The target is a bacterial DUF985 domain-containing protein.

Target sequence: MRPSQQDIVELLGLRPHPTCGMVCESYRSSLQLAGDALPPAYNGSRPLGNVLTFMVTPTARVHLHRLRSDQMYHHYLGDPLEVLLLDADGRSEVRALGNDLVAGQRPHLLLPGGTFHAARVAGGGEYALLATSVWLRAEPEDVELGDPEELAARYPSARQLIAEFSR

Starting binder: MTLEELLDEAQYKATKLFLYHWRRGASDEDLEILAEMSERIVNAFDRGNRKTLEDAVELLKFLLENKERMSAEEIMGELERFFREHPN

Predicted complex (target, then binder):
């Protein structure tokens, strides 16, 4: 028997987050990389990386955004997660994270820095429990919220998907 | 508007307000208030509380429109008033 949403929230100390469902920071590296060792866009030092543990539900979704840094989602428990990606080349795709490998689900997914993405629990699901590993840890200036109307104009073949994932 | 549309609009606006303060170096205490707003929006949706969602959208629209003329303390105060007026 798998834990309930409320069990997970209480056991892991998850809190609502504006862009990533229910979340906690489960690890932050003590190693700092100096700003002059980083691409100029970071404009200062950063921790090497961190891990956020997070849960997505039908009502606590990943809202459309991108990070400056690379990140990788890791699916641990629950129902499959669908992730919309809008890449730098104007292409879009939806990937499924989960444990049914024969059905094409995969346990992890790279989200390269600069890639707009959004996520939802696959239809009929209750929750997906994941982590994201981020290199370098994002500061507030490294996060960009995606405007659904603006991105639908930039990705016209994905207009319907953007609308569906923006709800 | 449907409850889902109210949820999406409230969450988008709450996210914009959160990022506005996050980018400006808001204190941990202020960010916790902003995050609580998102939680209250979800809770209101889960309970089918249309009025709370409508009031959240209206408040967040006002705060976003006036954020450059209001202090962070004033904005957090308005959110905390909303929490008292709409108990979980």
């Amino acid at each position: 028997m798998r834990p309930s949403q409320q069990d997970i929230v209480e056991l892991l100390g998850l809190r609502p987050h504006p862009t990533c469902g229910m979340v906690c920071e489960s690890y932050r590296s003590s190693l700092q990389l100096a700003g002059d060792a980083l691409p100029p866009a970071y404009n200062g030092s950063r921790p090497l990386g961190n891990v956020l543990t997070f849960m997505v539900t039908p009502t606590a979704r990943v809202h459309l955004h991108r990070l400056r840094s690379d990140q990788m989602y890791h699916h641990y428990l629950g129902d499959p997660l669908e992730v919309l990606l809008l890449d730098a080349d104007g292409r879009s795709e939806v990937r499924a994270l989960g444990n049914d490998l024969v059905a094409g689900q995969r346990p992890h997914l790279l989200l390269p820095g600069g890639t707009f993405h959004a996520a939802r629990v696959a239809g009929g699901g209750e929750y997906a429990l994941l982590a994201t590993s981020v290199w370098l840890r994002a500061e507030p200036e490294d996060v960009e919220l995606g405007d659904p109307e603006e991105l639908a104009a930039r990705y016209p073949s994905a207009r319907q998907l953007i609308a569906e994932f923006s709800r | 508007m449907t409850l889902e549309e109210l949820l999406d609009e409230a969450q988008y606006k709450a996210t914009k307000l959160f990022l506005y303060h996050w980018r400006r170096g808001a204190s941990d205490e202020d960010l916790e208030i902003l995050a609580e707003m998102s939680e209250r929006i979800v809770n209101a949706f889960d309970r089918g509380n249309r009025k709370t969602l409508e009031d959240a959208v209206e408040l967040l629209k006002f705060l976003l429109e006036n954020k450059e003329r209001m202090s962070a303390e004033e904005i957090m105060g308005e959110l905390e008033r909303f929490f008292r007026e709409h108990p979980n």

All structures and effects here are computed, not measured, and rest on how a structure prediction model rates the interface.

## Trial 1: position 22

The starting binder receives W to Y at position 22, in its first helix, where the tryptophan rests against the target's P140 and V143. The variant is a far poorer predicted binder, and the start remains the running best. No reliable placement on the target emerges, which suggests that this version of the interface depends on the larger ring.

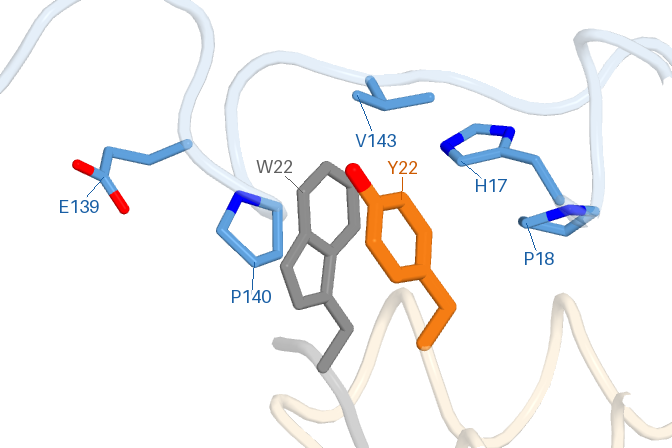
W to Y at position 22 near target P140 and V143, with the old side chain gray, the new one orange and target residues blue. Only one of the repeated predictions is pictured each time, with dashes for its possible hydrogen bonds; the text goes by what most predictions agree on, which may be fewer bonds.

## Trial 2: position 28

The mutation is D to L at position 28, in the second helix, where the aspartate makes no lasting contact with the target. The modelled interaction gets much stronger, and this variant becomes the running best. The leucine lies against the target's R15, probably covering the nonpolar stretch of the arginine side chain, a job that a short carboxylate does poorly.

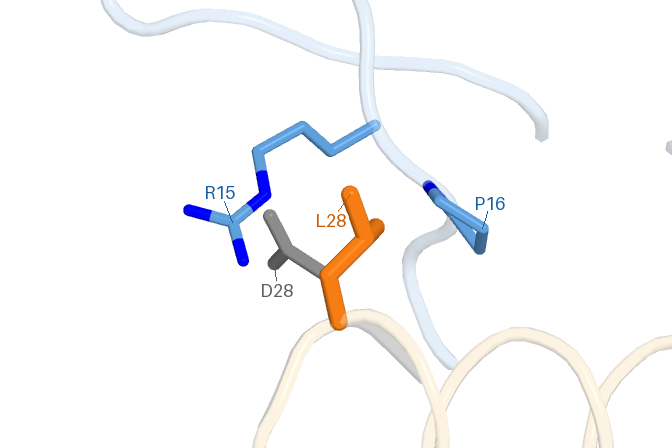
D to L at position 28 beside target R15 and P16, with the old binder overlaid on the new pose.

## Trial 3: position 19

L to F at position 19 replaces a first-helix leucine that touches the target's P18 and L145. The result is a predicted loss, so the leucine stays. Phenylalanine keeps those partners and adds V143, and binder Q11 reaches target R167. However, binder D8, Y12 and K16 lose their packing against target P148, G146 and L145, respectively. In this background, the bulkier ring may nudge the helix out of place.

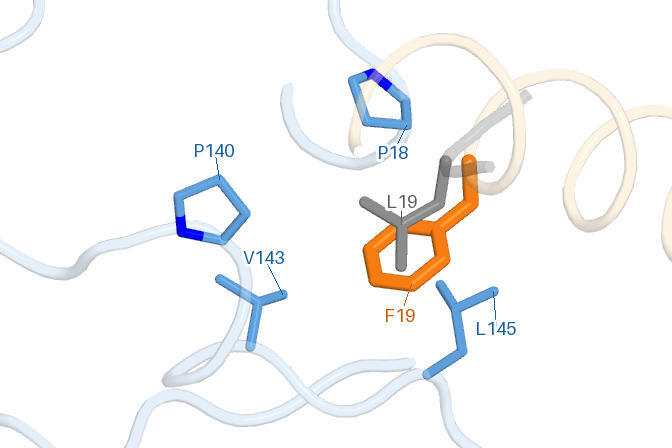
L to F at position 19 among target P18, P140, V143 and L145.

## Trial 4: position 7

Early in the first helix, L to R at position 7 alters a residue that contacts the target's S166 and R167. This is predicted to destabilize the complex greatly and is not kept. The new arginine still touches R167, bringing like charges together, and repulsion is the likely cost. Binder D8 also parts from target P148, and binder F45 from R167.

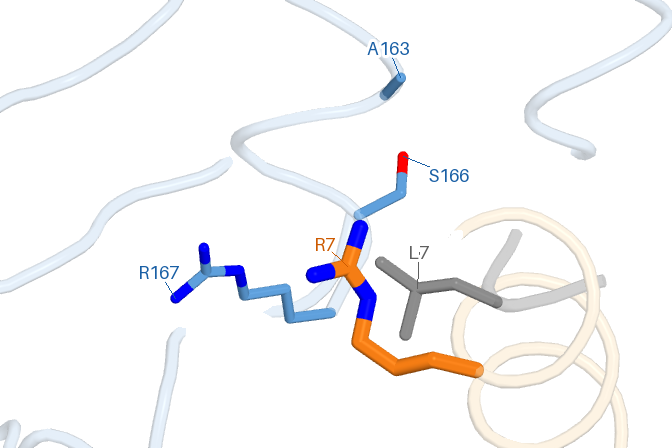
L to R at position 7 near target A163, S166 and R167.

## Trial 5: positions 7, 12, 19 and 23

This trial combines L to W at position 7, Y to N at position 12, L to M at position 19 and R to Y at position 23. Binder L7 touches target S166 and R167, Y12 lies along target L145 to P148, and L19 meets target P18 and L145. Binder R23 hydrogen bonds to the target backbone at P140 and V143.

A large predicted loss follows, leaving the running best unchanged. The variant cannot be placed with confidence. Losing the ring of Y12 or the hydrogen bonds of R23 could matter, but no single mutation can be blamed.

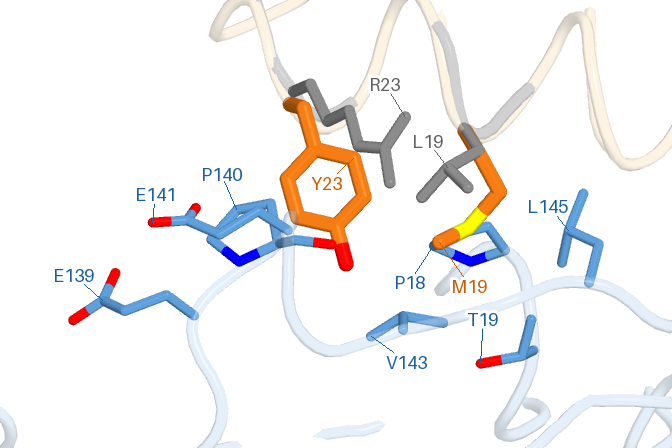
R to Y at position 23 and L to M at position 19, overlaid on the earlier pose near target P18, P140, V143 and L145.

## Trial 6: positions 8, 18, 19 and 28

The mutations are D to G at position 8, F to V at position 18, L to I at position 19 and L to K at position 28. On the target, the aspartate touches P148 and hydrogen bonds to S166, the phenylalanine covers P16 to P18, the first leucine meets P18 and L145, and the second meets R15.

Together they are predicted to diminish binding sharply, and all are dropped. The model finds no dependable arrangement. Glycine and the beta-branched residues may weaken the helix, valine offers less surface than a ring, and lysine could repel target R15.

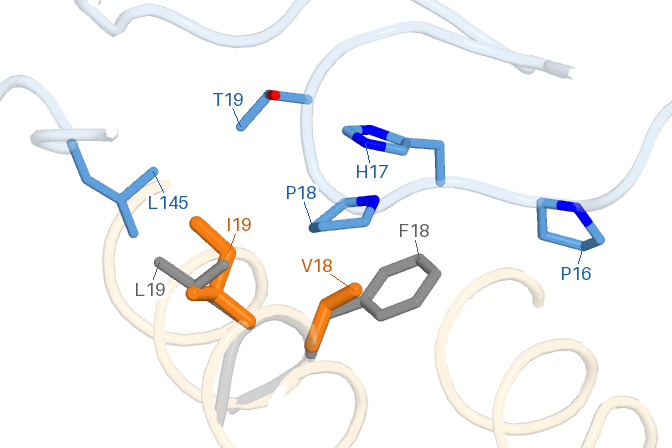
F to V at position 18 and L to I at position 19, overlaid on the earlier pose near target P16, H17, P18 and L145.

## Trial 7: positions 11, 18, 32 and 39

Here Q to K at position 11 joins F to S at position 18 and E to L at positions 32 and 39. Binder Q11 hydrogen bonds to the backbone of target S166, and F18 covers target P16 to P18. In the second helix, E32 grazes target P16 and E39 rests on target T59.

The modelled interaction gets much weaker, so the running best stands. The leucines touch the same partners as the glutamates did, but the serine retains only P18. The lysine hydrogen bonds to the backbone of target R167 while sitting close to the target's positive R61. Repulsion and lost aromatic packing are both plausible causes.

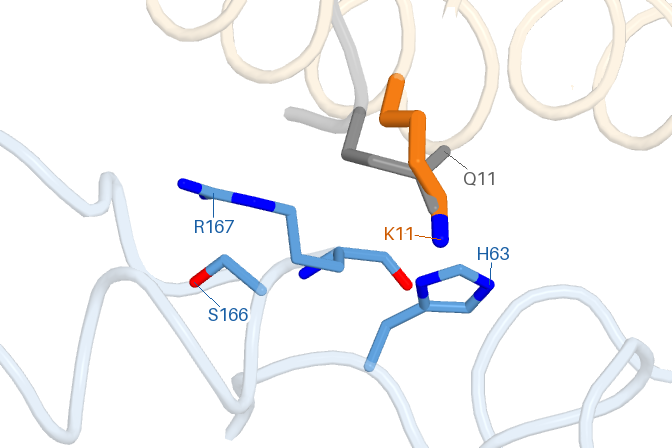
Q to K at position 11 near target H63, S166 and R167.

## Trial 8: position 8

D to V at position 8 removes the first-helix aspartate that touches target P148 and hydrogen bonds to target S166. This variant is a far better predicted binder and becomes the running best. Valine nestles among the target's P148, A163 and S166, while binder Q11 and L19 gain contact with target R167 and V143, respectively. The patch is largely nonpolar, so filling it without burying a charge probably outweighs the lost hydrogen bond.

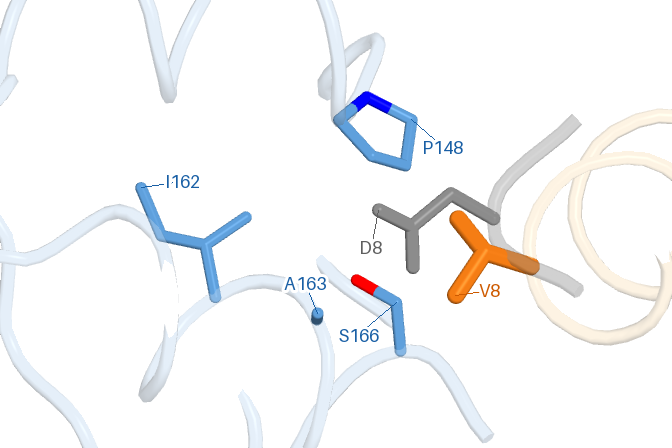
D to V at position 8 among target P148, I162, A163 and S166.

## Trial 9: positions 7, 19, 23 and 38

The variant carries L to A at position 7, L to F at position 19, R to S at position 23 and S to Q at position 38. Beforehand, binder L7 touches target R167, and L19 meets target P18, V143 and L145. Binder R23 hydrogen bonds to the backbone of target P140 and V143, while S38, in the second helix, has no regular partner.

The set is predicted to boost binding and is carried forward. Alanine keeps R167, phenylalanine adds P140, and serine touches P140 without the former hydrogen bonds. Glutamine hydrogen bonds to the backbone of target P18, and binder E4 now engages target Q160, A163 and R167. These new polar contacts may explain the gain, though the trial does not separate the mutations.

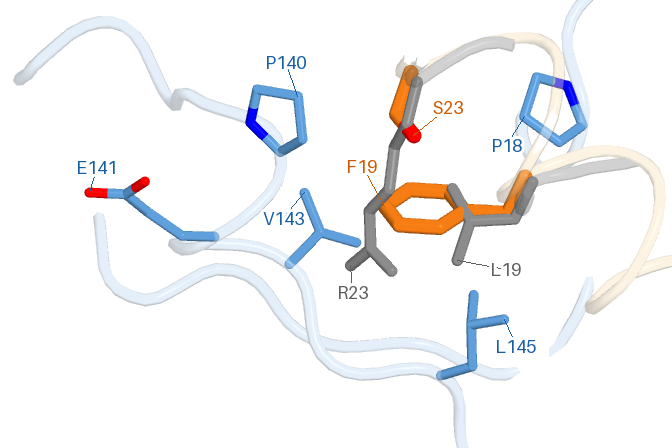
L to F at position 19 and R to S at position 23 near target P18, P140, V143 and L145.

## Trial 10: position 11

Q to D at position 11 changes a residue lying against the target's H63, S166 and R167. Predicted binding is about the same, and the glutamine stays. Aspartate forms a salt bridge with target R61 and a hydrogen bond to H63, as do binder T15 and Q38 in the latter case. Binder A7 and V42 lose target R167 and R61, respectively, so lost packing may cancel the polar gains.

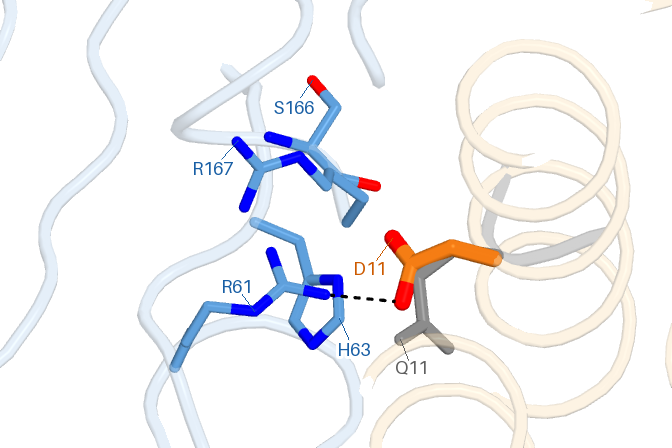
Q to D at position 11 near target R61, H63, S166 and R167.

## Trial 11: position 19

F to L at position 19 restores the original residue where the ring touches target P18, P140, V143 and L145. The modelled interaction hardly changes, and phenylalanine is retained. Leucine holds only P18 and L145, while binder T15 regains target H63. The ring is therefore unlikely to be the main source of the gain in trial 9.

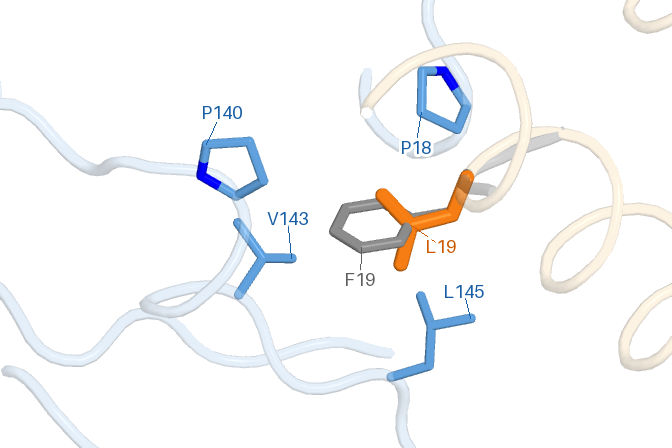
F to L at position 19 among target P18, P140, V143 and L145.

## Trial 12: position 12

Y to F at position 12 takes the hydroxyl off a ring that lies along the target loop from G146 to P148. There is no clear predicted gain or loss, so tyrosine stays. Phenylalanine touches the same residues, suggesting that the ring does the work and the hydroxyl adds little.

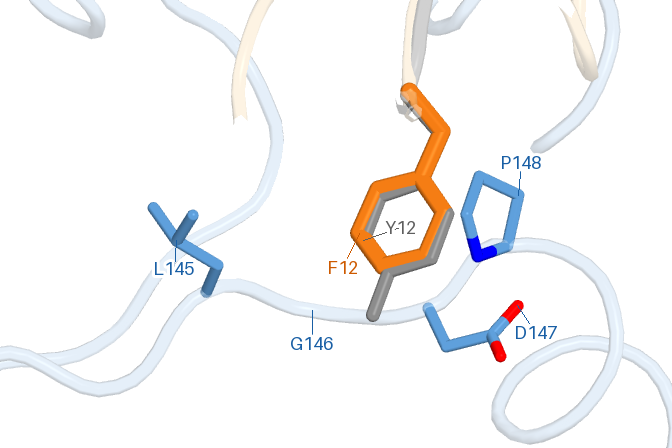
Y to F at position 12 beside target L145 to P148.

## Trial 13: positions 8, 12, 15 and 23

The first helix receives V to E at position 8, Y to R at position 12, T to W at position 15 and S to D at position 23. On the target, the valine contacts P148, A163, S166 and R167, the tyrosine G146 to P148, the threonine L145 and the serine P140.

The combination is predicted to destabilize the complex severely and is discarded. No trustworthy bound structure results. Glutamate returns a charge to the site that favored valine, and tryptophan may be too large beside L145, but their shares are unknown.

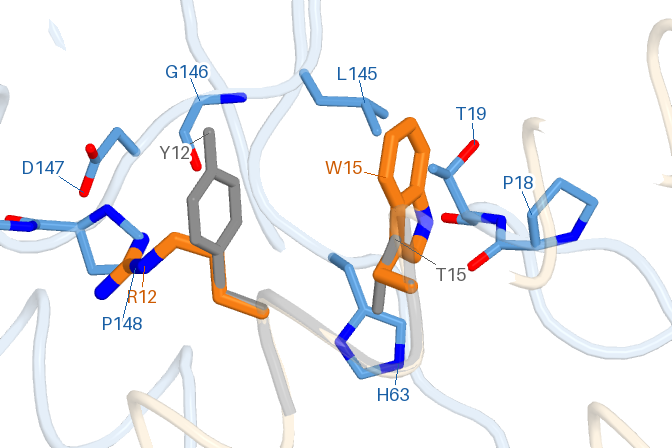
T to W at position 15 and Y to R at position 12, overlaid on the earlier pose near target H63 and L145 to P148.

## Trial 14: position 7

A to Q at position 7 lengthens a side chain that touches the target's R167. The variant is a comparable predicted binder, and the running best keeps alanine. Glutamine also contacts R167, although binder V8 no longer does. Set beside trial 4, this suggests that the site tolerates a change in size better than a positive charge.

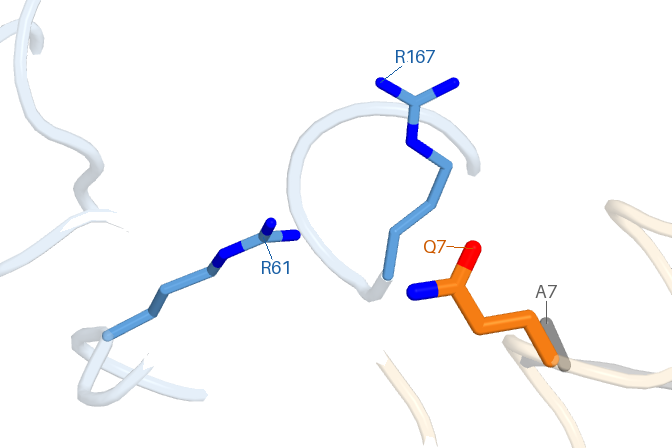
A to Q at position 7 near target R61 and R167.

## Trial 15: positions 4, 31, 35 and 42

E to M at position 4 comes with L to Y at position 31, A to Q at position 35 and V to K at position 42. Binder E4 hydrogen bonds to target Q160, touches A163 and forms a salt bridge with R167. In the second helix, L31 and A35 meet target P16, and V42 meets target T59 and R61.

Predicted binding holds level, and none is adopted. Methionine touches A163 and R167 without the polar bonds. Tyrosine and glutamine keep P16, the latter adding a hydrogen bond to the backbone of target G21. Lysine contacts target P58 and T59 but sits near the like charge of R167. Gains and losses may offset one another.

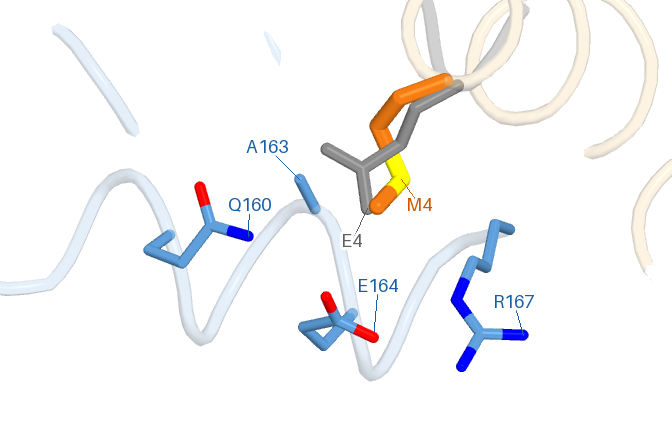
E to M at position 4 near target Q160, A163, E164 and R167.

## Trial 16: position 22

W to Y at position 22 is tried again, with the tryptophan now against target H17, P18 and P140. This time the modelled interaction is essentially unchanged, and tryptophan stays. Tyrosine keeps H17 and P18 but loses P140. The contrast with trial 1 suggests that a binder better anchored elsewhere depends less on the larger ring.

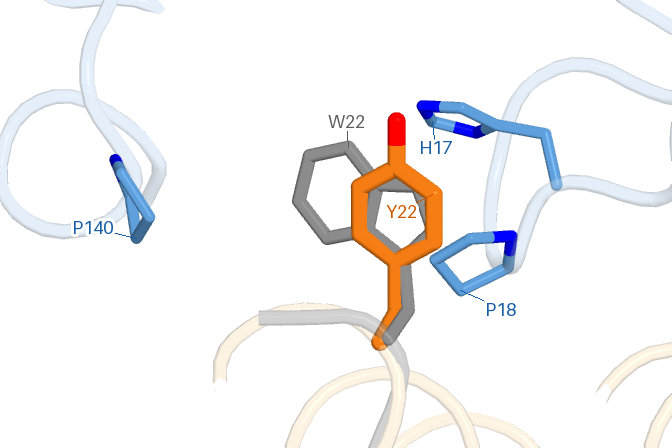
W to Y at position 22 beside target H17, P18 and P140.

## Trial 17: positions 4, 8, 22 and 28

The mutations are E to A at position 4, V to A at position 8, W to S at position 22 and L to R at position 28. Binder E4 and V8 hold the target around A163 and R167, W22 covers target H17, P18 and P140, and L28 touches target R15.

The predicted loss is large, and the running best is unchanged. The binder adopts a different pose, with A4 on target M22 and A8 on target G21 and A60, while its S22 and R28 find no lasting partner. Removing anchors at both ends of the interface probably undoes the original arrangement.

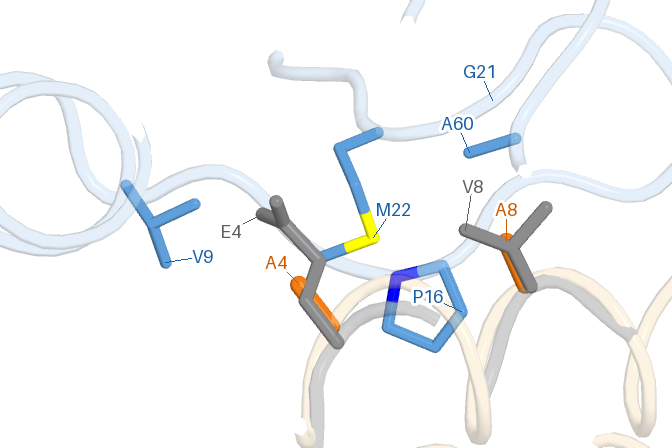
V to A at position 8 and E to A at position 4 near target G21, M22 and A60, with the old binder overlaid on the new pose.

## Trial 18: position 22

W to F at position 22 puts a smaller ring where tryptophan contacts target H17, P18 and P140. The complex is predicted to be about as stable as before, and the mutation is not kept. Like tyrosine, phenylalanine retains H17 and P18, which appears sufficient in this background.

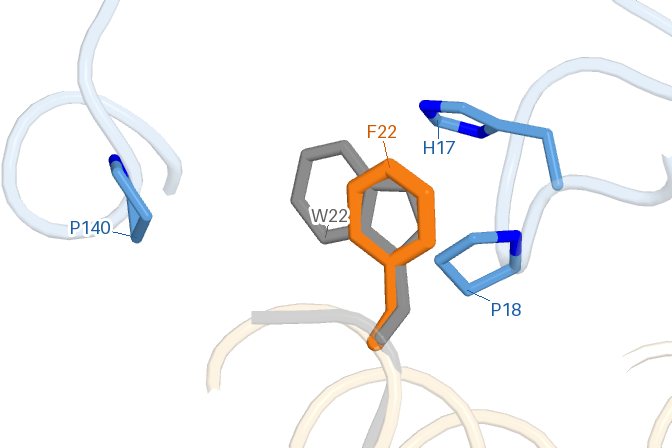
W to F at position 22 beside target H17, P18 and P140.

## The best design

The overall best is the variant from trial 9, which includes the mutations from trials 2 and 8. It is a far better predicted binder than the start, and its interface is modelled with confidence.

Final sequence: MTLEELAVEAQYKATKLFFYHWSRGASLEDLEILAEMQERIVNAFDRGNRKTLEDAVELLKFLLENKERMSAEEIMGELERFFREHPN

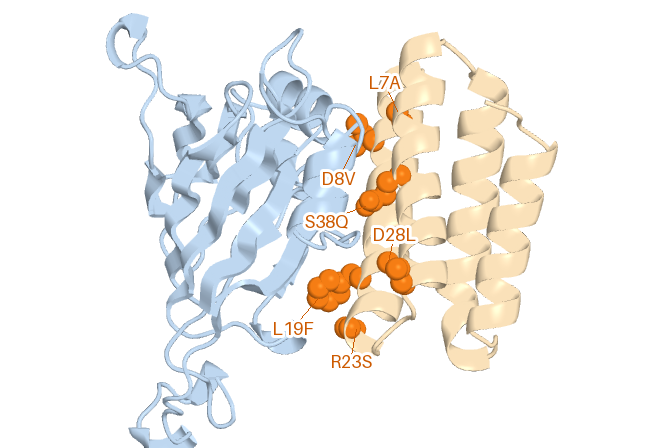
The final complex, with the target pale blue, the binder pale orange and side chains that differ from the start as orange spheres.

## What this target wants

The predictions most clearly favor nonpolar side chains over aspartate at binder positions 8 and 28: valine against target P148 and A163, and leucine against target R15. Between them, binder positions 12, 18, 19 and 22 cover the target's proline-bearing loops. Tyrosine or phenylalanine serves at 12, and phenylalanine is the safe choice at 18, though it is only ever replaced alongside other mutations. With the other anchors in place, 19 accepts leucine or phenylalanine and 22 accepts tryptophan, tyrosine or phenylalanine. Earlier backgrounds prefer leucine and tryptophan there.

Binder E4 and Q38 supply polar contacts whose separate value is untested, while position 7 takes alanine or glutamine and position 11 glutamine or aspartate. The predictions disfavor a positive charge at 7, beside target R167, and possibly at 11, beside target R61. They also argue against shrinking or charging several nonpolar anchors at once.